# Minibinder variants against a bacterial protein tyrosine phosphatase

The target was a bacterial protein tyrosine phosphatase.

Target sequence: MSTEPKIRILYLCTGNSCRSQMAEAWTNHLKGHLIEARSAGVTPHGLDPGAVKAMAEAGLDISGQSSKDVDTLEHLEFDYVITLCDNAQRACPVFPAKTRVLHLPFDDPPRLAASARTEEEAMMHYRRVRDEIKAFVEKLPEVLTRDE

Starting minibinder sequence: MTREEKAKEGEEILKLIKEDPEKAVELAKELAKHIKSKKELFELIDDLLEAYKKIFPNAGRKYNPETYGDEQFLYWTALHGIIDLLIELYLENQ

This is the structural model for those sequences.
Amino acid sequence: MSTEPKIRILYLCTGNSCRSQMAEAWTNHLKGHLIEARSAGVTPHGLDPGAVKAMAEAGLDISGQSSKDVDTLEHLEFDYVITLCDNAQRACPVFPAKTRVLHLPFDDPPRLAASARTEEEAMMHYRRVRDEIKAFVEKLPEVLTRDE
Amino acid sequence: MTREEKAKEGEEILKLIKEDPEKAVELAKELAKHIKSKKELFELIDDLLEAYKKIFPNAGRKYNPETYGDEQFLYWTALHGIIDLLIELYLENQ
């Protein structure tokens, strides 16, 4: 392990089922030498099989990740908390003053897929958001310090 | 509405997802008006997940393409969409 501490990022969604799981996985995969990423939800309700499938198509196995309540991580310190949806921003718990809380919303794949009539139609939404999150992660950590 | 009445409505929403998902969303919006606390929201989410397990008794929390058919997958994605909608509507009322 490097002797320099990694930047610690918490990705926060409502359910910690899709977007935050994708962001955690992409960040640790692409930037794990600089960043330690975790994810949580304000109302966790299980890992989304569409997210698992979309990430697997991109070569990342997230099936071992868990949907978990942000309160279970209260013992950890984060440099950044990034809320990925409007609901998570509105429900975001109070963090210590040293933690920067940022809002970077992405579309909700299961909400968009709710009316899909085929798996192929549903997965289009998951794949698009997966790739948008990847593009954001590729800009880390520099994009986080732009407004300092 | 009682918790039991909300759970029954949740089961009807899940049965509609495959046949008329737009109607399922309409019913979810109406059900959301009866969620008055975070505790009630969690209770409804738990009851929806239990209703899903009654339809698919071997459902795990993790996706496994060998055990998930197209029908089960579409139900799960729609369930997540309905849950996220219910959370959104609850938070708008706070």
């Amino acid at each position: 392990m490097s002797t320099e501490p990694k930047i610690r990022i918490l990705y926060l969604c409502t359910g910690n089922s899709c977007r935050s799981q994708m962001a955690e996985a992409w960040t640790n995969h692409l930037k794990g030498h600089l960043i330690e990423a975790r994810s949580a939800g304000v109302t966790p309700h299980g890992l989304d099989p569409g997210a698992v499938k979309a990430m697997a198509e991109a070569g990342l196995d997230i099936s071992g990740q868990s949907s978990k309540d942000v309160d279970t991580l209260e013992h950890l310190e984060f440099d950044y908390v990034i809320t990925l949806c409007d609901n998570a921003q509105r429900a975001c718990p109070v963090f210590p003053a040293k933690t920067r809380v940022l809002h970077l919303p992405f579309d909700d794949p299961p909400r968009l897929a709710a009316s899909a009539r085929t798996e192929e139609e549903a997965m289009m939404h998951y794949r698009r958001v997966r790739d948008e999150i990847k593009a954001f992660v590729e800009k880390l950590p520099e994009v986080l310090t732009r407004d300092e | 509405m009682t918790r039991e009445e909300k759970a029954k409505e949740g089961e009807e929403i899940l049965k509609l997802i495959k046949e008329d998902p737009e109607k399922a969303v309409e019913l979810a919006k109406e059900l959301a008006k009866h969620i008055k606390s975070k505790k009630e929201l969690f209770e409804l989410i738990d009851d929806l997940l239990e209703a899903y397990k009654k339809i698919f008794p071997n459902a795990g929390r993790k996706y496994n393409p060998e055990t998930y058919g197209d029908e089960q997958f579409l139900y799960w994605t729609a369930l997540h969409g309905i849950i996220d909608l219910l959370i959104e509507l609850y938070l708008e009322n706070q």

All structures and outcomes described here were predicted by computation, and none was measured in an experiment.

## 1. p.Trp76His and p.Glu88Asp

Both substitutions lay in helix 4 of the binder. The starting design could not be placed reliably on the target, so Trp76 and Glu88 had no assignable contacts. Together, the substitutions seemed to enhance predicted affinity greatly, and this mutant became the baseline.

His76 rested against target Pro49. Asp88 formed a hydrogen bond with target Asn87 and a salt bridge with target Arg111, despite lying near the negative charge of target Asp108. A smaller ring and a shorter acid may have let the helix settle against the surface, though neither substitution could be credited alone.

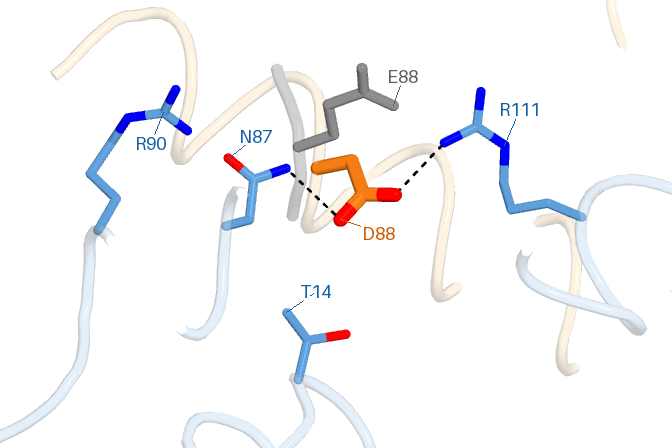
Binder p.Glu88Asp, with the old side chain in gray, the new one in orange, and target Thr14, Asn87, Arg90 and Arg111 in blue. Throughout, dashed lines are the polar contacts of just the one model drawn; the text follows the consensus of the predictions, so the two can differ.

## 2. p.Tyr63Phe and p.Thr77Leu

Tyr63, in a binder loop, lay against target Pro49 and Val52, while Thr77 in helix 4 met target Tyr126. For this pair, predicted binding to the target was lower, and the baseline was kept.

Phe63 retained the tyrosine's partners, and Leu77 reached target Pro49 as well as Tyr126. Binder His80 exchanged its contact with target Pro110 for one with Pro49, and binder Ile87 picked up target His45. The larger leucine may have nudged the helix out of position, although loss of the Tyr63 hydroxyl could also have mattered.

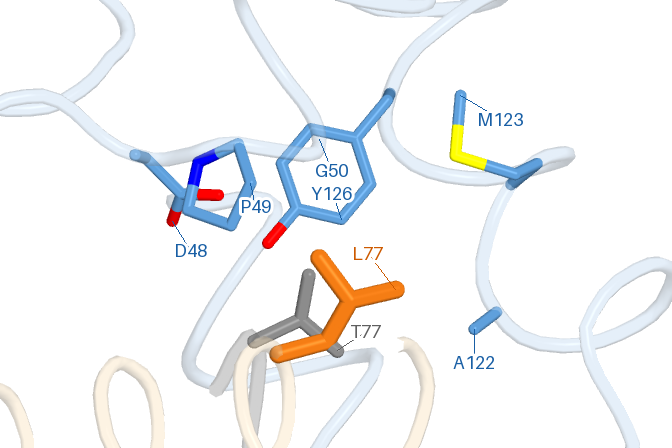
Binder p.Thr77Leu among target residues including Pro49, Met123 and Tyr126.

## 3. p.Phe73Tyr and p.Ile82Leu

In binder helix 4, Phe73 nestled among target Pro49, Gly50, Lys53, Glu119 and Met123, whereas Ile82 had no consistent partner on the target. With tyrosine and leucine swapped in, the design ended up a much weaker predicted binder and was set aside.

No dependable bound arrangement emerged. The added hydroxyl plausibly lacked room or a hydrogen-bond partner in the site that held the phenyl ring. An effect of Leu82 on the binder's own packing could not be excluded.

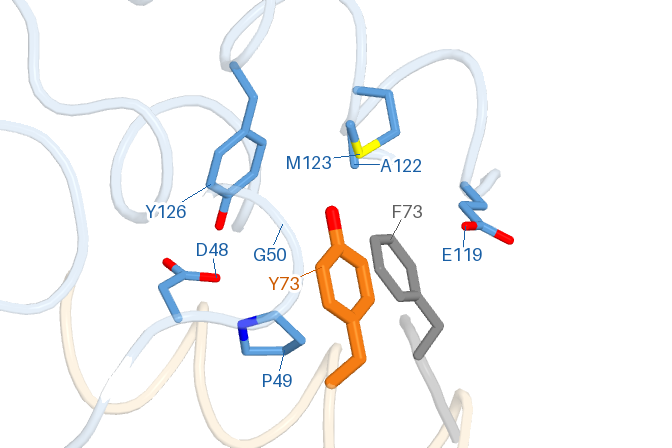
Binder p.Phe73Tyr with target residues including Pro49, Gly50, Glu119 and Met123.

## 4. p.His76Glu and p.His80Trp

Binder His76 touched target Pro49. One helical turn along, His80 hydrogen-bonded to target His45 and lay against that residue, Gly46, Asp48 and Pro110. In the double mutant, modelled recognition of the target was far poorer than in the baseline, so both histidines stayed.

Glu76 still touched target Pro49. Trp80 lost the hydrogen bond and traded target Pro110 for Pro49, while binder Ile87 gained target His45. The missing bond, the bulk of the indole and a new negative charge in the region of target Asp48 were all possible causes.

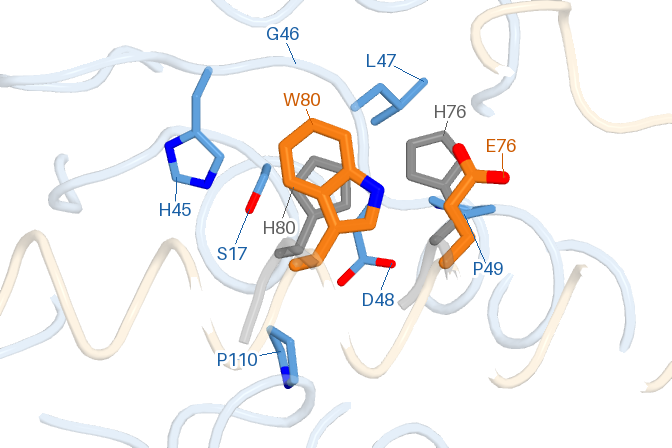
Binder p.His80Trp and p.His76Glu beside target residues including His45, Asp48, Pro49 and Pro110.

## 5. p.Asp20Ala and p.Leu91Tyr

Binder loop residue Asp20 only grazed target Arg117, and Leu91 in helix 4 leaned on target Asn87. With these substitutions made, the baseline was predicted to be roughly matched as a binder of the target, and it remained in place.

Ala20 and Tyr91 kept the same partners, and binder Ile87 added a contact with target Thr14. The acid at position 20 probably contributed little, and position 91 appeared to have space for a ring without profiting from it.

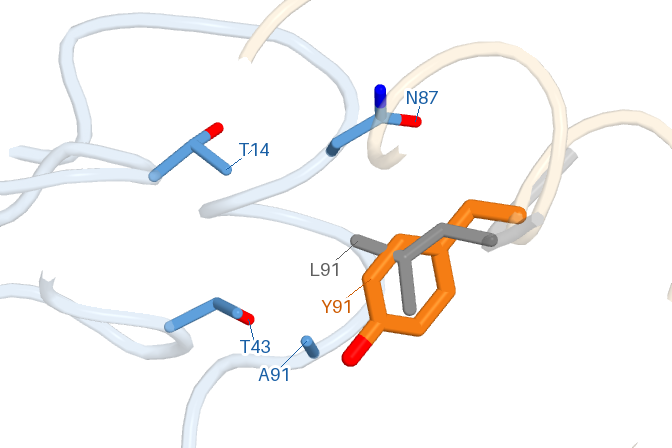
Binder p.Leu91Tyr near target Thr14, Thr43, Asn87 and Ala91.

## 6. p.His76Asn

This mutant changed only binder His76, whose ring sat against target Pro49. The computed verdict was that asparagine strongly destabilized binding, and it was not carried forward.

Asn76 still reached target Pro49, and binder Tyr68 now did too, so the contacts alone did not explain the drop. A small polar amide may simply have covered the nonpolar proline less effectively than the histidine ring had.

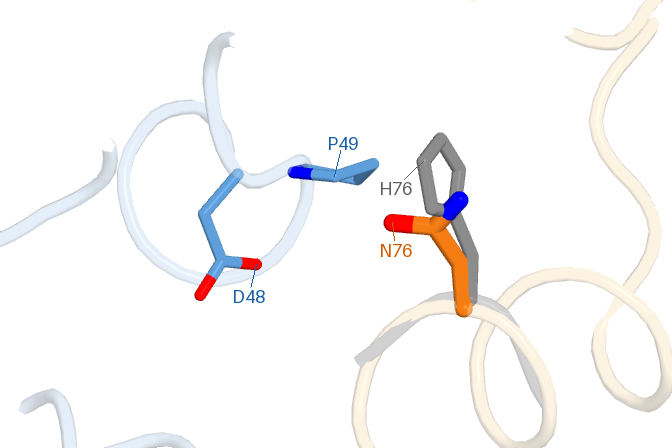
Binder p.His76Asn next to target Asp48 and Pro49.

## 7. p.His76Met

The same binder histidine, facing target Pro49, was replaced by methionine. The substitution seemed to leave predicted affinity essentially intact, and the baseline kept His76.

Met76 also lay against target Pro49. Since methionine could stand in for histidine and asparagine could not, the position probably depended on sufficient reach and packing surface more than on histidine's polar atoms. Tryptophan may have been too bulky and glutamate too polar, but neither had been compared in isolation.

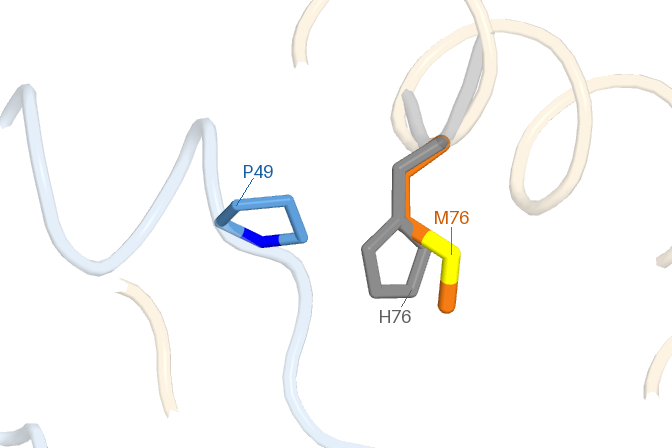
Binder p.His76Met opposite target Pro49.

## 8. p.Asp70Pro

Asp70, early in binder helix 4, sat close to another acid, target Glu119. For p.Asp70Pro, predicted binding to the target was higher, and the mutant became the new baseline.

Pro70 merely brushed target Glu119. In binder helix 1, Ile17 gained contact with target Ala114, and Lys18 formed hydrogen bonds to the backbone of target Ala114 and Ala116. Relief of charge repulsion was a likely reason. Proline is also well tolerated in the first turn of a helix, where its rigidity may have helped.

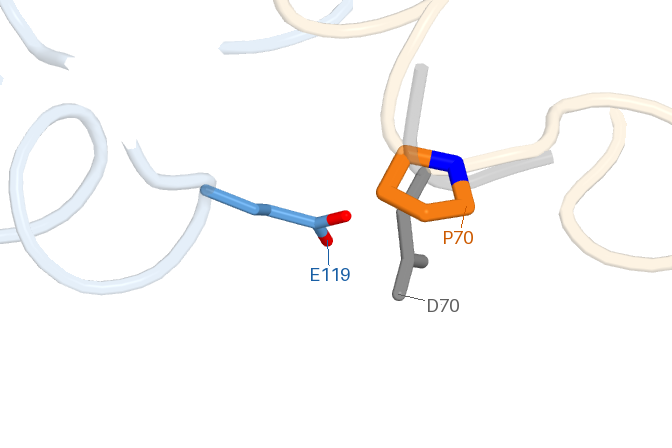
Binder p.Asp70Pro beside target Glu119.

## 9. p.Thr77Tyr and p.Leu91Thr

Binder Thr77 touched target Tyr126. Binder Leu91 rested on target Asn87 and, through its backbone, hydrogen-bonded to target Arg90. Swapping in tyrosine and threonine left a much weaker predicted binder, and neither substitution was retained.

The mutant could not be positioned on the target with any certainty. Both mutants that enlarged position 77 had now fared worse, suggesting limited room there, although each carried a second substitution. Here the branched threonine at 91 could also have weakened the end of the helix.

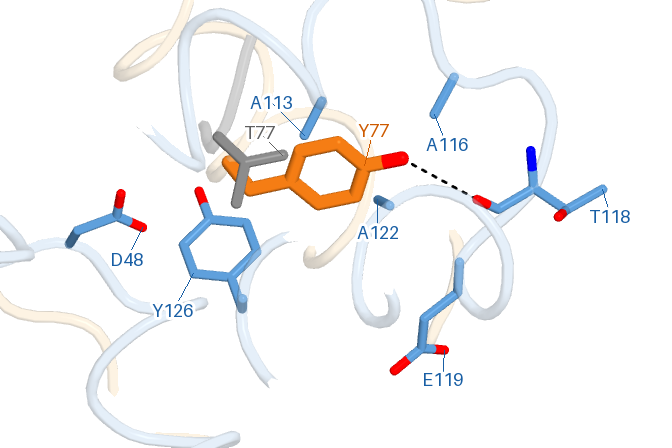
Binder p.Thr77Tyr among target residues including Ala113, Glu119, Ala122 and Tyr126.

## 10. p.Val25Glu

Val25, in binder helix 2, made no persistent contact with the target. In the p.Val25Glu mutant, computed recognition of the target was poorer than in the baseline, and valine stayed.

Glu25 formed a salt bridge with target Arg111. However, binder Ile17 and Ala78 both lost target Ala114, and the backbone of binder Lys18 lost its hydrogen bond to target Arg117. Accommodating the new charge apparently cost more in the neighbouring interface than the ion pair returned.

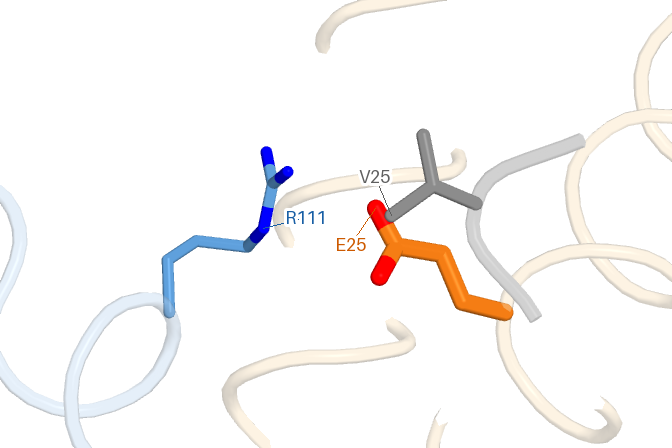
Binder p.Val25Glu with target Arg111.

## 11. p.Ile83Val and p.Asp88Asn

In binder helix 4, Ile83 lay against target His45, while Asp88 hydrogen-bonded to target Asn87 and paired with target Arg111. Once these substitutions were made, the baseline was predicted to be by far the better binder, and it was kept.

No reliable complex was obtained. Asparagine is about the size of aspartate but uncharged, so loss of the salt bridge was a reasonable explanation. The shorter Val83, which favors helices less, may have contributed.

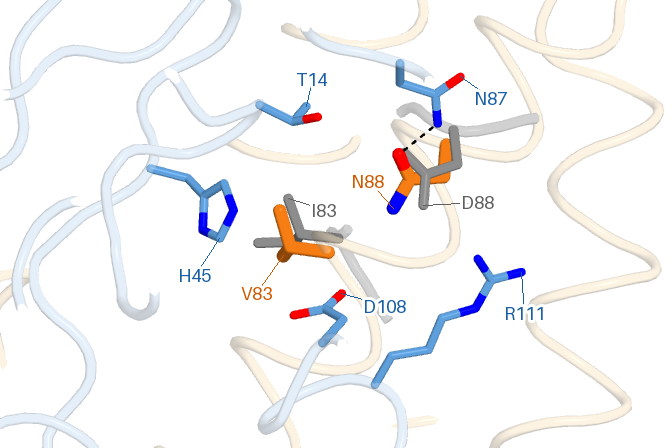
Binder p.Asp88Asn and p.Ile83Val near target Thr14, His45, Asn87, Asp108 and Arg111.

## 12. p.Leu85Ser and p.Asp88Met

Both binder residues engaged target Arg111, Leu85 through packing and Asp88 through charge, and Asp88 also bonded to target Asn87. The verdict for this pair was a large predicted destabilization of binding, leaving the baseline unchanged.

The binding mode was again unresolved. Serine offers little nonpolar surface and methionine no charge, so the mutant probably gave up both ways of holding the arginine. Their separate costs remained unknown.

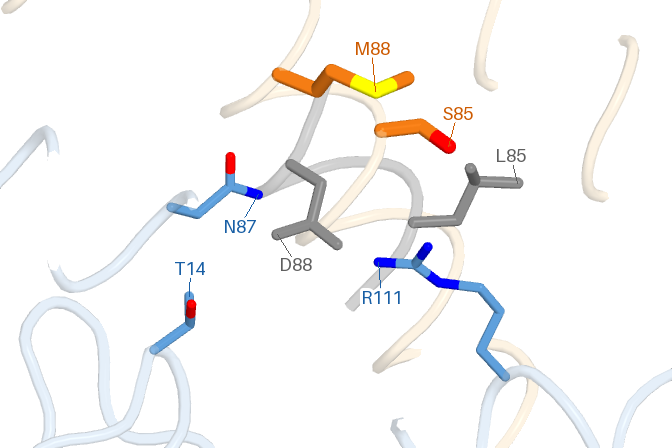
Binder p.Asp88Met and p.Leu85Ser with target Thr14, Asn87 and Arg111.

## 13. p.His80Ser and p.Leu91Gln

Binder His80 hydrogen-bonded to target His45 and also touched target Gly46, Asp48 and Pro110. Binder Leu91 contacted target Asn87 and Arg90. The two substitutions seemed to diminish predicted affinity and were dropped.

Ser80 kept target Pro110 and bonded to Asp48 instead of His45, while Gln91 kept only target Asn87. Binder Asp20 and Pro21 engaged target Arg117, and binder Val25 met target Ala114. Meanwhile, binder Ile17 left target Ala114, and binder Lys18 lost its bonds to target Ala114 and Ala116. Serine may have been too small to fill the histidine's site, allowing the binder to shift, though Gln91 could have shared responsibility.

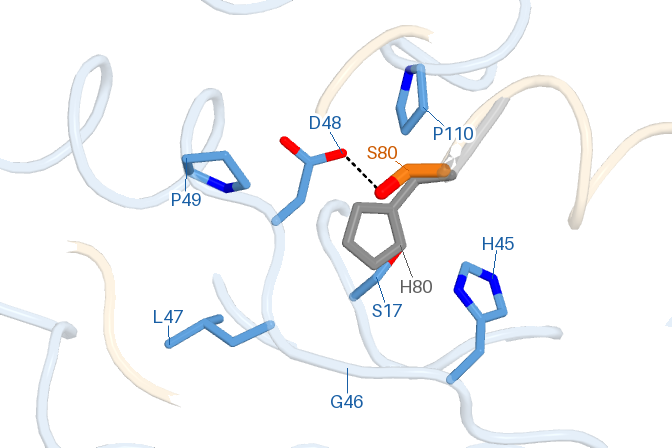
Binder p.His80Ser among target residues including His45, Gly46, Asp48 and Pro110.

## 14. p.Ile17Ser and p.Ile83Ser

Ile17 in binder helix 1 covered target Ala114 and Ser115, and Ile83 in helix 4 touched target His45. For the double serine mutant, predicted binding held about steady, and the baseline kept its isoleucines.

Ser17 still touched target Ala114 and added a hydrogen bond to its backbone, perhaps offsetting the lost contact with Ser115. Ser83 remained against target His45. This tolerance at position 83 pointed toward p.Asp88Asn as the more likely problem in mutant 11.

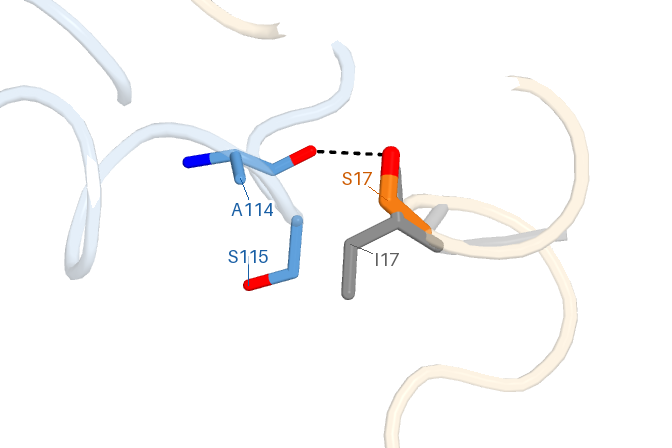
Binder p.Ile17Ser beside target Ala114 and Ser115.

## 15. p.Phe42Lys and p.Leu49Phe

In binder helix 3, Phe42 rested on target Thr43, and Leu49 made only glancing contact with target His45. With lysine and phenylalanine swapped in, the design ended up a stronger predicted binder and became the baseline.

Lys42 just reached target Asp69, and Phe49 remained marginal at target His45. The clearest new interaction was a salt bridge from binder Lys38 to target Asp69. Extra positive charge near that acid may have helped, or the substitutions may have adjusted how helix 3 sat. Neither was tested alone.

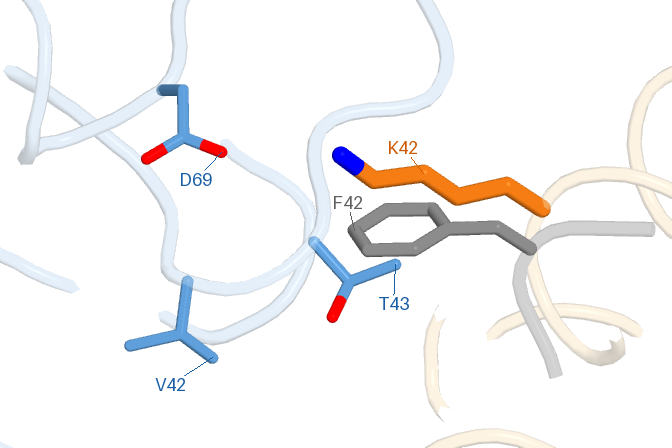
Binder p.Phe42Lys near target Val42, Thr43 and Asp69.

## The final design and what the target favored

Mutant 15 was the best design overall, with predicted binding far better than that of the start. It carried p.Phe42Lys, p.Leu49Phe, p.Asp70Pro, p.Trp76His and p.Glu88Asp.

Final sequence: MTREEKAKEGEEILKLIKEDPEKAVELAKELAKHIKSKKELKELIDDLFEAYKKIFPNAGRKYNPETYGPEQFLYHTALHGIIDLLIDLYLENQ

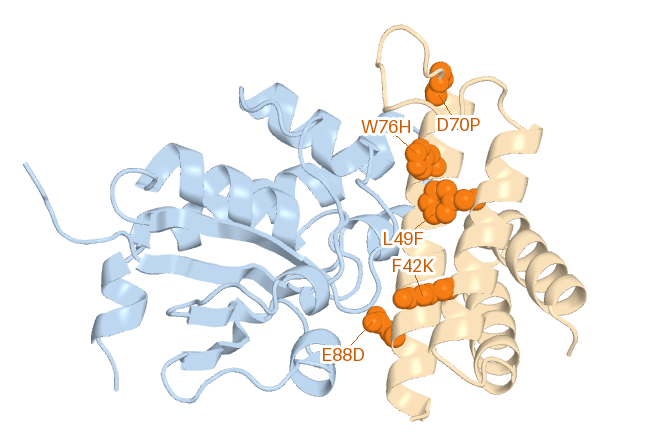
The whole final complex, with the target in pale blue, the binder in pale orange and side chains that differ from the start as orange spheres.

The predictions favored an interface carried by binder helix 4. Around target Pro49, they favored phenylalanine at binder position 73 and histidine or methionine at 76, supported by binder Tyr63. A compact threonine at 77 suited target Tyr126, and histidine at 80 supplied both packing and a hydrogen bond at target His45. Target Arg111 was best served by binder Leu85 together with a short acid at 88, which also bonded to target Asn87. Apart from position 76, these preferences rested on paired substitutions.

Around that core, the predictions favored proline over aspartate at binder position 70, opposite target Glu119, and lysines on helix 3 facing target Asp69. They also favored keeping binder residues 17 and 18 against the target stretch from Ala114 to Arg117. Binder positions 17, 20, 83 and 91 tolerated some variation.

The predictions disfavored asparagine at binder position 76 and glutamate at 25, even though the latter added a salt bridge. With less certainty about the individual substitutions, they also argued against adding a hydroxyl at 73, enlarging 77, replacing His80 with a much larger or smaller residue, and removing the charge at 88.